# An antibody Fv at the surface of toxin HigB-2

Target, the bacterial toxin HigB-2: MALYTFIELPPFESLRDELFDDQGYSELQYHLLEHPESGVVIPGTGGCRKLRWSVNGKGKRGGARVIYFLRLAQGHIVMIAAYGKGERDDLPRSWLKRIKEAYEHEQNQKSR

Starting Fv: VH: QVQLQQSDAELVKPGASVKISCKASGYTFTNPKIHWVKQKPEQGLEWIGYISLEKGYTKYNEKFKGKATLTADKSSSTAYMQLNSLTSEDSAVYFCKMFKGNYWGQGTTLTVSS VL: DIVMTQSQKFMSTSLGNRVSVTCKASQNIMNVLAWFQQKPGQSPKTLIYSASNRHSGVPDRFTGSGSGTDFTLTINNVQSEDLAEYFCQQSMSYPYTFGGGTKLEIK

Structure prediction before any mutation:
């Protein structure tokens, strides 16, 4: 089993607190460590994935959506956003693509 | 019960450096990020950057590159911010913040006086 | 950089009234916005996250609304303890940026 590092992008960092307590987030991370490709690829995003997830935090039950992408060669799982089922229908695909491209551009400059 | 405890107020001369600490306790997340925020009277709040406590990953507001250096000691769960080449413009209250759970430190007042 | 604008620097009101503090982002930030309260001599305290969700322990007379570029913090039934400065902050992209603040005075 490969060891991955979770990289939390700004939208995910602030949206996660709405959906997860510490245990719930740890359960999500464990799942992604074992099944990094379990989210469905979102067309037109250059590889962003949408994972449907059950949330058990702060006494709430419900479905959630987690948006992320993989940099498996670098050992990274990059978390973009999270939101509750029905909270919003779609994140703009072009926005997701730009977020991923901006992250990858920045990482390429650091890795020089 | 997350708590962020910052070091005491500092009075320093122009041209010196200072190192402000932020000790985190009561968290259960791995590798939490500690963010730093500057507050000047009349000028509001500015985000300086963050450091992750276990891996030491940093992100800086470009405005503060060269002014601020963020480090961490994971054995003590303490983040540090060093401010270099101090001027009166650096006089401010500095907060650390854990974005997960929205916890703020009590603030550290820095006064740079000739 | 995303500029966050709070057009009202100062507001004055009476106990029991309703006030609205506005915040405008220079570009679309969806709902990735927080509101903070800072009382004199204290550190900031989170009131609202994700534009409309109250942080734990925040009275329900505080409500947040808006998405995209225009956001509002509404304080119903203003109490004397609400004497504070209120800031918005976006966390959609680096660098994180804050509004200039709105000081609420109570007559």
């Amino acid at each position: 089993m490969a060891l991955y590092t979770f990289i939390e992008l700004p939208p995910f960092e602030s949206l996660r607190d709405e959906l997860f307590d510490d245990q719930g987030y740890s359960e999500l991370q464990y799942h992604l460590l074992e099944h990094p490709e379990s989210g469905v690829v979102i067309p037109g995003t250059g590889g962003c994935r949408k994972l449907r997830w059950s949330v058990n935090g702060k006494g709430k039950r419900g479905g959630a959506r987690v948006i992320y992408f993989l940099r498996l060669a670098q050992g990274h799982i990059v978390m973009i956003a999270a939101y509750g089922k029905g909270e919003r229908d779609d994140l703009p695909r072009s926005w997701l693509k730009r977020i991923k491209e901006a992250y990858e551009h920045e990482q390429n400059q650091k890795s020089r | 019960q997350v708590q962020l405890q910052q070091s005491d107020a500092e009075l320093v001369k122009p041209g010196a450096s200072v190192k402000i600490s932020c000790k985190a306790s009561g968290y259960t997340f791995t590798n939490p990020k500690i963010h730093w925020v500057k507050q000047k009277p009349e000028q509001g709040l500015e985000w300086i950057g963050y450091i992750s406590l276990e891996k030491g990953y940093t992100k800086y507001n470009e405005k503060f590159k060269g002014k601020a250096t963020l480090t961490a000691d994971k054995s003590s769960s303490t983040a540090y911010m060093q401010l270099n080449s101090l001027t009166s413009e650096d006089s401010a209250v500095y907060f650390c913040k854990m974005f997960k759970g929205n916890y703020w430190g009590q603030g550290t007042t820095l006064t740079v006086s000739s | 950089d995303i500029v966050m604008t709070q057009s009202q620097k100062f507001m004055s009101t009476s106990l029991g009234n309703r006030v609205s503090v506005t915040c405008k982002a220079s570009q679309n930030i969806m709902n990735v916005l927080a509101w903070f309260q800072q009382k004199p001599g204290q550190s900031p305290k989170t009131l609202i996250y994700s534009a409309s969700n109250r942080h734990s322990g925040v009275p329900d007379r505080f409500t947040g609304s808006g998405s995209g570029t225009d956001f509002t913090l509404t304080i119903n039934n203003v109490q004397s303890e609400d004497l504070a400065e209120y800031f918005c902050q976006q966390s959609m992209s680096y660098p994180y940026t804050f509004g200039g603040g709105t000081k609420l005075e109570i007559k």

The starting Fv lay across the target's helical stretch from P10 to D22, and reached R88, L91, W95 and E106 further along the sequence. All structures and binding outcomes here are computed predictions, with no experimental measurement behind them. Numbering is sequential along each chain. Binder residues are marked heavy-chain or light-chain, and unmarked residues belong to the target.

## CDR-L1 and CDR-H3

In round 1, the variant with M to E at light-chain position 30 showed a predicted loss in affinity. The methionine had rested against L91 and W95, and the variant could not be placed reliably. In this background, a charge may have been a poor substitute for that hydrophobic contact.

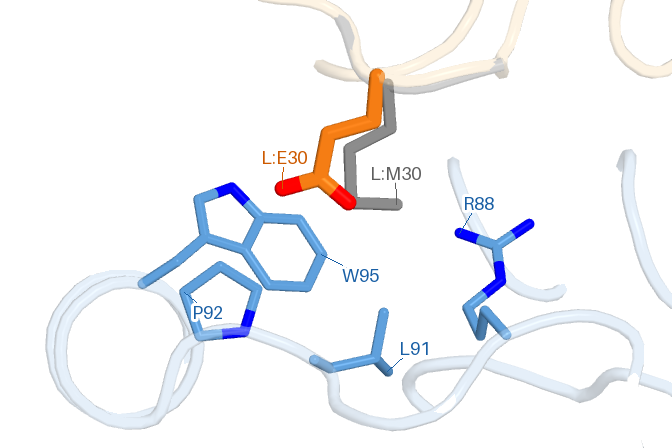
Light-chain M to E at position 30, overlaid on the parent pose near R88, L91, P92 and W95, with the old side chain gray, the new one orange and target residues blue. Only one of the repeated predictions is pictured each time, with dashes for its possible hydrogen bonds; the text follows the consensus of the predictions, so the two can differ.

For G to A at heavy-chain position 101, predicted binding stayed about level with the parent sequence. The glycine's backbone hydrogen bond to D17 disappeared, and alanine made no lasting contact. New contacts elsewhere, heavy-chain K33 with E13 and light-chain M92 with P11, may have compensated. The mutation was not kept.

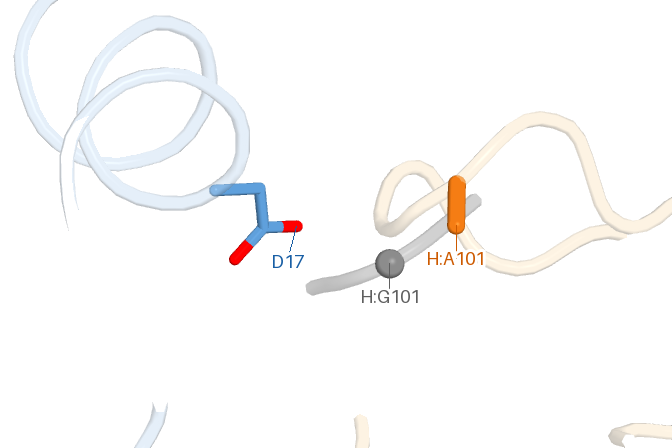
Heavy-chain G to A at position 101, with D17.

When F to L was introduced at heavy-chain position 99, the computed verdict was impaired binding. Phenylalanine had lain against E13 and S14, whereas the leucine variant had no dependable pose. Leucine is hydrophobic too, but perhaps lacked the flat face needed to cover this part of the helix.

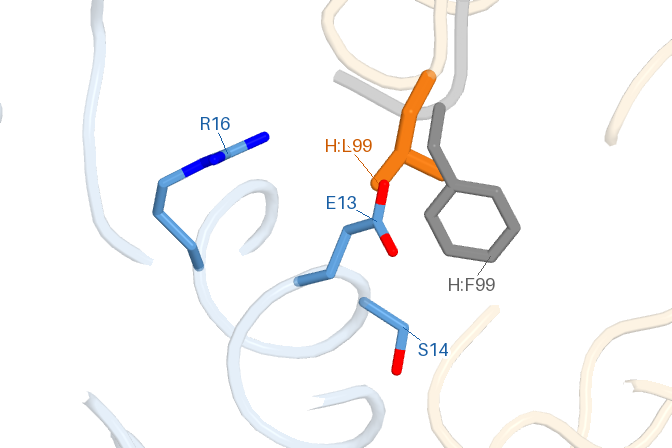
Heavy-chain F to L at position 99, overlaid on the parent pose near E13, S14 and R16.

The variant with F to H at heavy-chain position 99 also lost predicted affinity. Its placement was again uncertain, although histidine retained a ring, smaller and more polar. Together, the two rounds suggested that the contact with E13 and S14 benefited from a ring both broad and nonpolar.

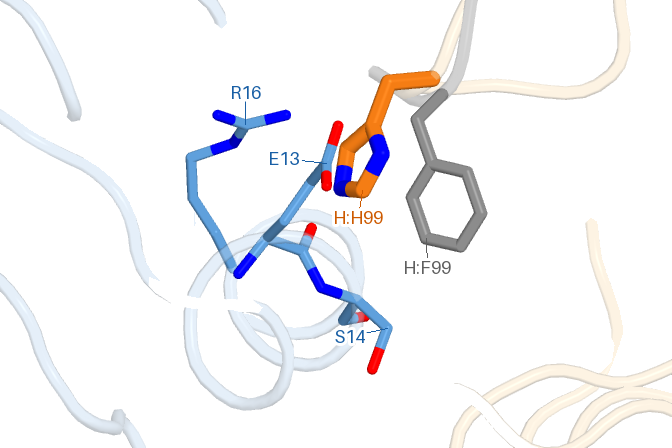
Heavy-chain F to H at position 99, overlaid on the parent pose near E13, S14 and R16.

## The light-chain framework, CDR-L3 and CDR-L1

For Y to R at light-chain position 49, predicted binding improved greatly. This framework tyrosine had leaned on E18, and arginine formed a salt bridge with it, plausibly a better match for an acidic surface. Light-chain S50 also settled against E18 and heavy-chain K33 paired with E13, while heavy-chain F29 left D22. This variant became the parent sequence.

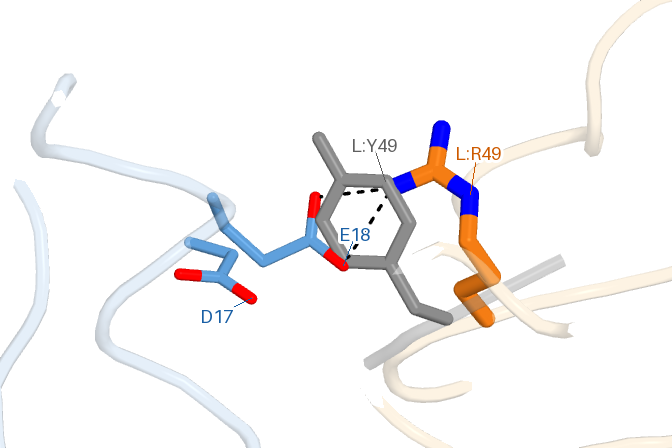
Light-chain Y to R at position 49, with D17 and E18.

When Y to R was introduced at light-chain position 94, the modelled verdict was severe impairment. Arginine kept the tyrosine's contact with P10 and added a salt bridge to E13, but the pose shifted. Heavy-chain Y50 engaged E13, while the bridges from heavy-chain K59 to E106 and heavy-chain K100 to D17 broke. The new charge pair apparently cost more than it supplied.

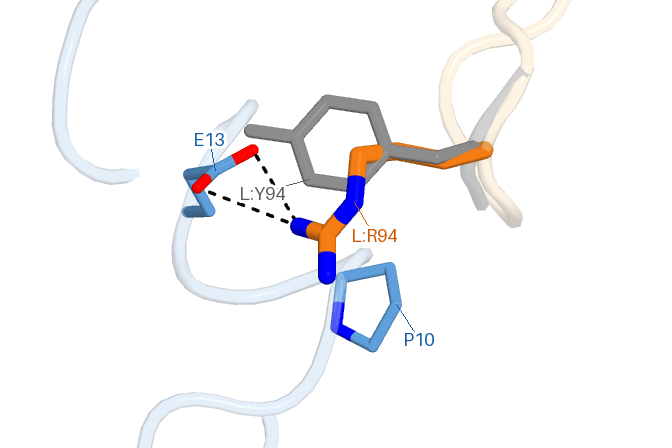
Light-chain Y to R at position 94, with P10 and E13 and the earlier binder overlaid on the new pose.

The variant combining R to I at light-chain position 49 with Y to W at light-chain position 96 showed a large predicted loss in affinity. No reliable pose emerged. Isoleucine could not preserve the E18 salt bridge, and tryptophan may have crowded P10, where the tyrosine had rested. Their effects could not be separated.

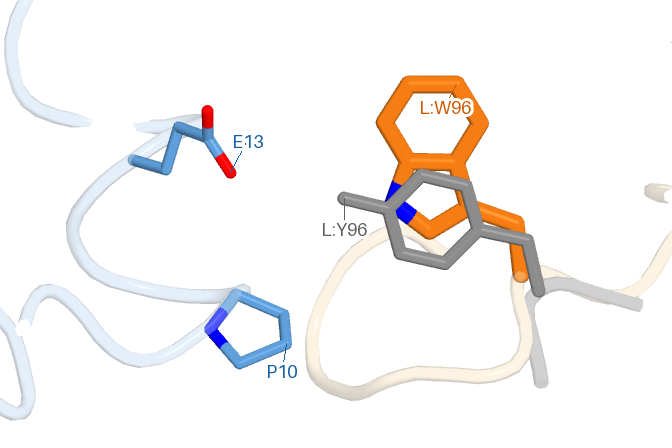
Light-chain Y to W at position 96, overlaid on the parent pose near P10 and E13.

For V to D at light-chain position 32, predicted binding deteriorated sharply. Valine had nestled against P11 and L15, and the variant's orientation was uncertain. Aspartate would probably have had to shed water beside these nonpolar residues without gaining a charged partner.

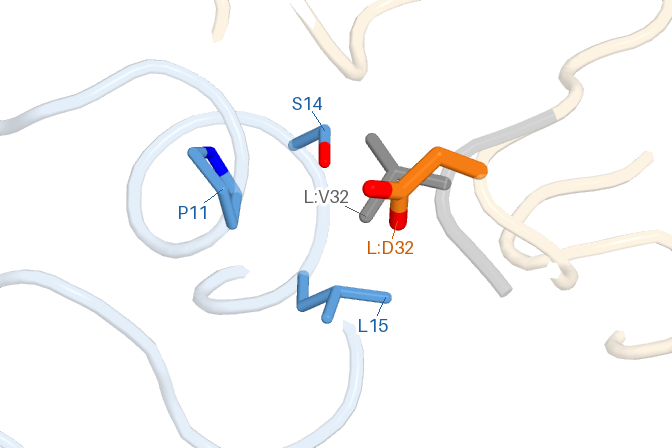
Light-chain V to D at position 32, with P11, S14 and L15.

When Y to L was introduced at light-chain position 96, the computed verdict was weaker binding. Leucine still met P10, but the hydrogen bond from light-chain S91 to S14 was lost. A ring of tyrosine's size may have helped position the surrounding loop.

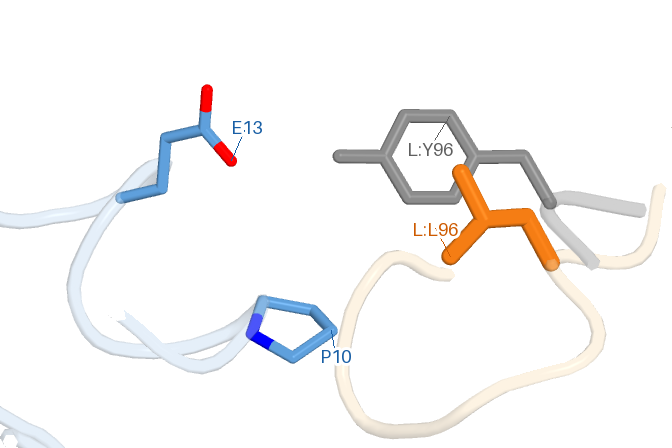
Light-chain Y to L at position 96, with P10 and E13.

The variant combining S to W at light-chain position 93 with Y to F at light-chain position 96 gained predicted affinity. Serine had only grazed P10, whereas tryptophan spread across L9, P10, P11 and I99. Phenylalanine maintained the tyrosine's contact with P10, and light-chain M30 now reached R88. The added hydrophobic coverage offered a plausible explanation, although neither mutation was tested alone. Both entered the parent sequence.

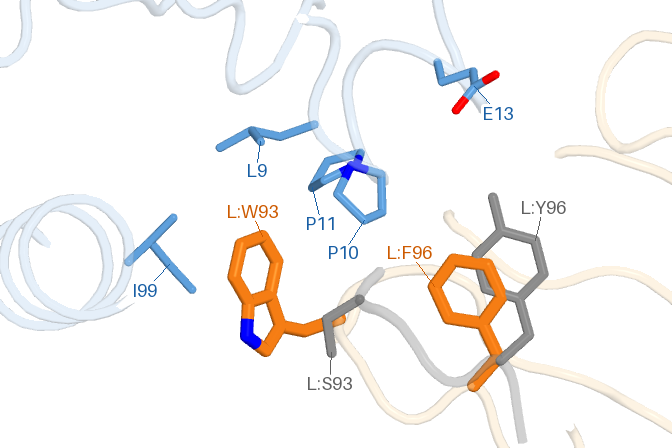
Light-chain S to W at position 93 and Y to F at position 96, with L9, P10, P11, E13 and I99.

## CDR-L2, CDR-L1 and their neighbours

For S to D at light-chain position 50 together with F to Y at light-chain position 96, predicted binding deteriorated greatly. Serine had hydrogen-bonded to E18, whereas aspartate lay against L15 and brought a like charge close to E18. The restored tyrosine kept P10 and hydrogen-bonded to E13, and heavy-chain K100 paired with D22, but light-chain W93 lost L9 and P10. Repulsion was a likely contributor, though the paired mutations left the cause unresolved.

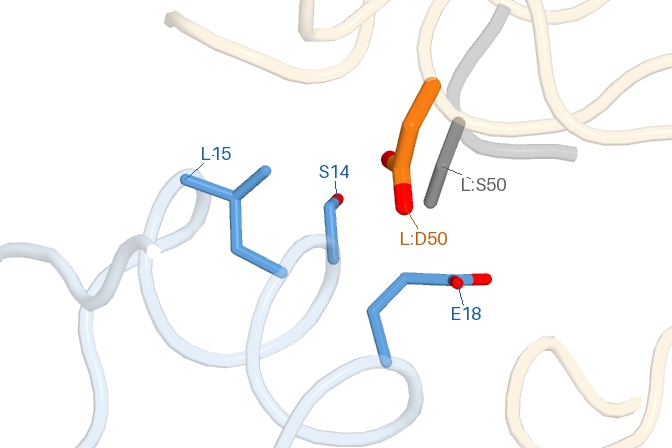
Light-chain S to D at position 50, with S14, L15 and E18.

When N to S was introduced at light-chain position 53, the modelled verdict was essentially unchanged binding. Serine preserved the hydrogen bond to E18 without the asparagine's snug contact, suggesting that a smaller polar group sufficed. The parent sequence was retained.

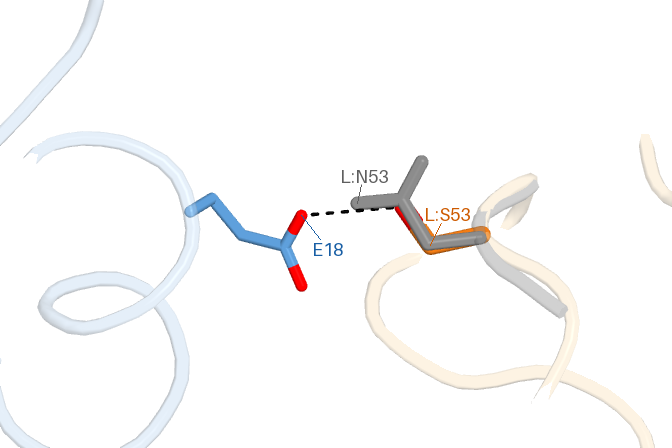
Light-chain N to S at position 53, with E18.

The variant with M to E at light-chain position 30, made on the current parent sequence, gained predicted affinity. Methionine had by now been lying against R88 and L91. Glutamate formed a salt bridge with R88 while contacting L91, P92 and W95. Light-chain N28 engaged W95 and heavy-chain K100 paired with D22, although light-chain V32 left L15 and light-chain M92 left P11.

The same mutation had lowered predicted affinity in round 1. The intervening changes may have seated the loop where a carboxylate could reach R88. This time it was carried forward.

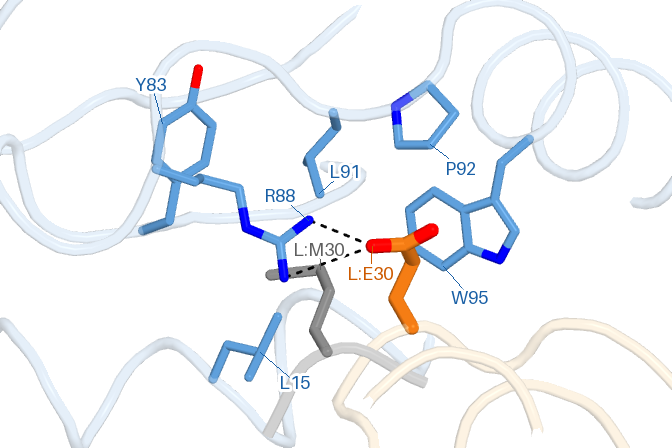
Light-chain M to E at position 30, with R88, L91, P92 and W95.

For N to K at light-chain position 53, predicted binding persisted about unchanged. Lysine still touched E18 but traded the hydrogen bond for a salt bridge to E87, while heavy-chain K33 lost its close fit against E13. The exchanges seemed to balance, and asparagine was retained.

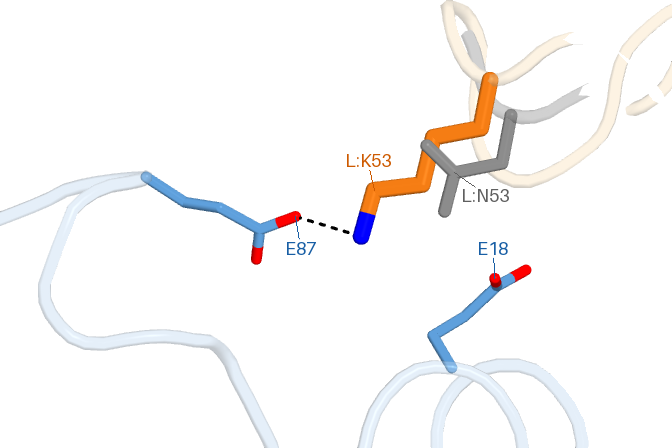
Light-chain N to K at position 53, with E18 and E87.

When F to W at heavy-chain position 99 and R to G at light-chain position 49 were introduced together, the computed verdict was severe impairment. Tryptophan stayed against E13 and hydrogen-bonded to S14. Glycine scarcely reached E18, abolishing the salt bridge, and light-chain N28 lost W95. Removing the arginine was a plausible cause given round 5, but the bulkier ring could also have contributed.

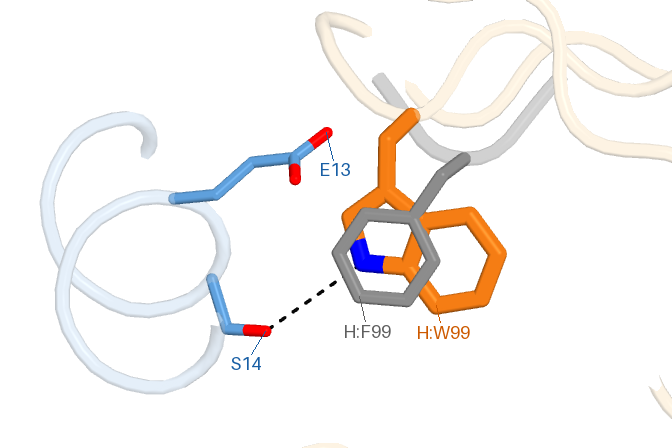
Heavy-chain F to W at position 99, with E13 and S14.

The variant with N to V at light-chain position 31 showed little change in predicted affinity. The hydrogen bond to E87 gave way to a glancing contact with L15, so that bond appeared dispensable. Light-chain M92 regained P11, while heavy-chain K33 and heavy-chain F99 fitted less closely against E13 and S14, respectively. The mutation was not adopted.

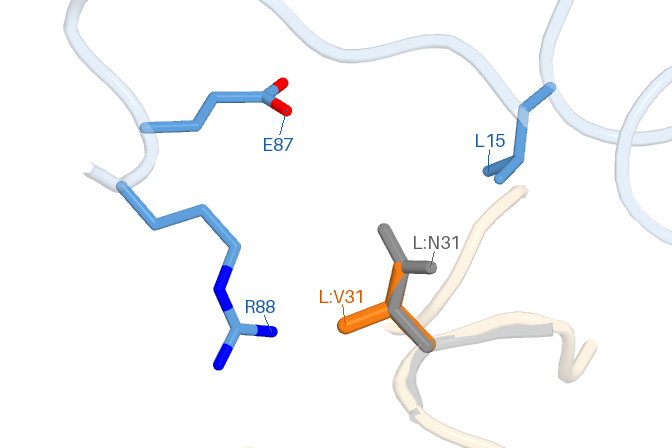
Light-chain N to V at position 31, with L15, E87 and R88.

For N to W at light-chain position 28 together with N to Y at light-chain position 53, predicted binding deteriorated sharply. Tryptophan lay against P92 and W95, but the backbone hydrogen bonds this position had made with W95 and R98 were gone. Tyrosine gave up E18 and only brushed E87. Light-chain E30 also lost L91 and P92, and light-chain N31 lost E87. Either bulky ring may have disturbed the fit.

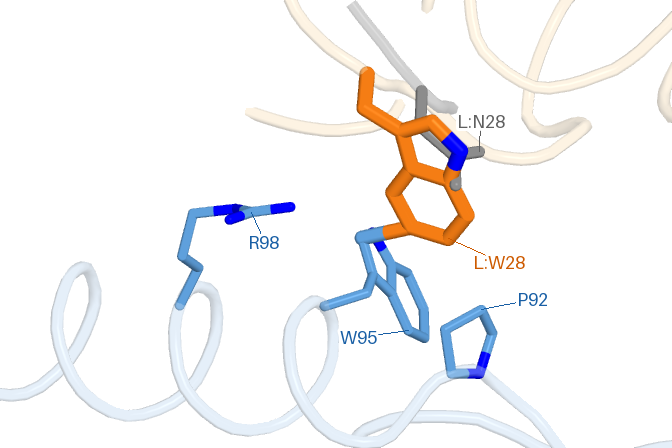
Light-chain N to W at position 28, with P92, W95 and R98.

## The assembled interface

The best design came from round 13. It carried four light-chain mutations: M to E at position 30, Y to R at position 49, S to W at position 93 and Y to F at position 96. Its interface was modelled with confidence, and its predicted binding was far better than that of the starting Fv.

Final Fv: VH: QVQLQQSDAELVKPGASVKISCKASGYTFTNPKIHWVKQKPEQGLEWIGYISLEKGYTKYNEKFKGKATLTADKSSSTAYMQLNSLTSEDSAVYFCKMFKGNYWGQGTTLTVSS VL: DIVMTQSQKFMSTSLGNRVSVTCKASQNIENVLAWFQQKPGQSPKTLIRSASNRHSGVPDRFTGSGSGTDFTLTINNVQSEDLAEYFCQQSMWYPFTFGGGTKLEIK

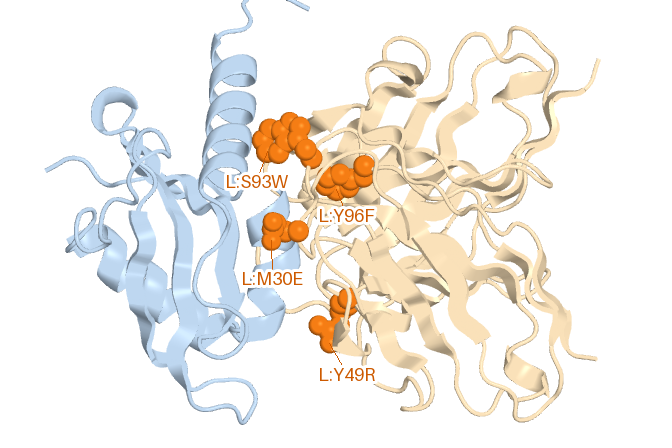
The final complex, with the target pale blue, the binder pale orange and side chains differing from the start shown as orange spheres.

The predictions favored complementary charges around a hydrophobic patch. E18 was best served by arginine at light-chain position 49, supported by neutral hydrogen-bonding residues at light-chain positions 50 and 53. R88 suited glutamate at light-chain position 30, but only in the later background. Heavy-chain K33, K59 and K100 supplied salt bridges to E13, E106 and the D17/D22 pair, respectively.

On the nonpolar surface, the models favored tryptophan at light-chain position 93, finally covering L9, P10, I99, A102 and Y103, with aromatic rings at light-chain positions 94 and 96 against P10. They also favored valine at light-chain position 32 beside P11, and phenylalanine at heavy-chain position 99 over E13 and S14.

Light-chain positions 31 and 53 tolerated some variation. The predictions argued against aspartate at light-chain position 32, smaller replacements for heavy-chain F99, leucine at light-chain position 96, and arginine at light-chain position 94, whose new salt bridge came with a shifted pose. Less certainly, because these mutations came in pairs, they disfavored removing light-chain R49, placing an acid beside E18, and adding bulky rings at light-chain positions 28 and 53.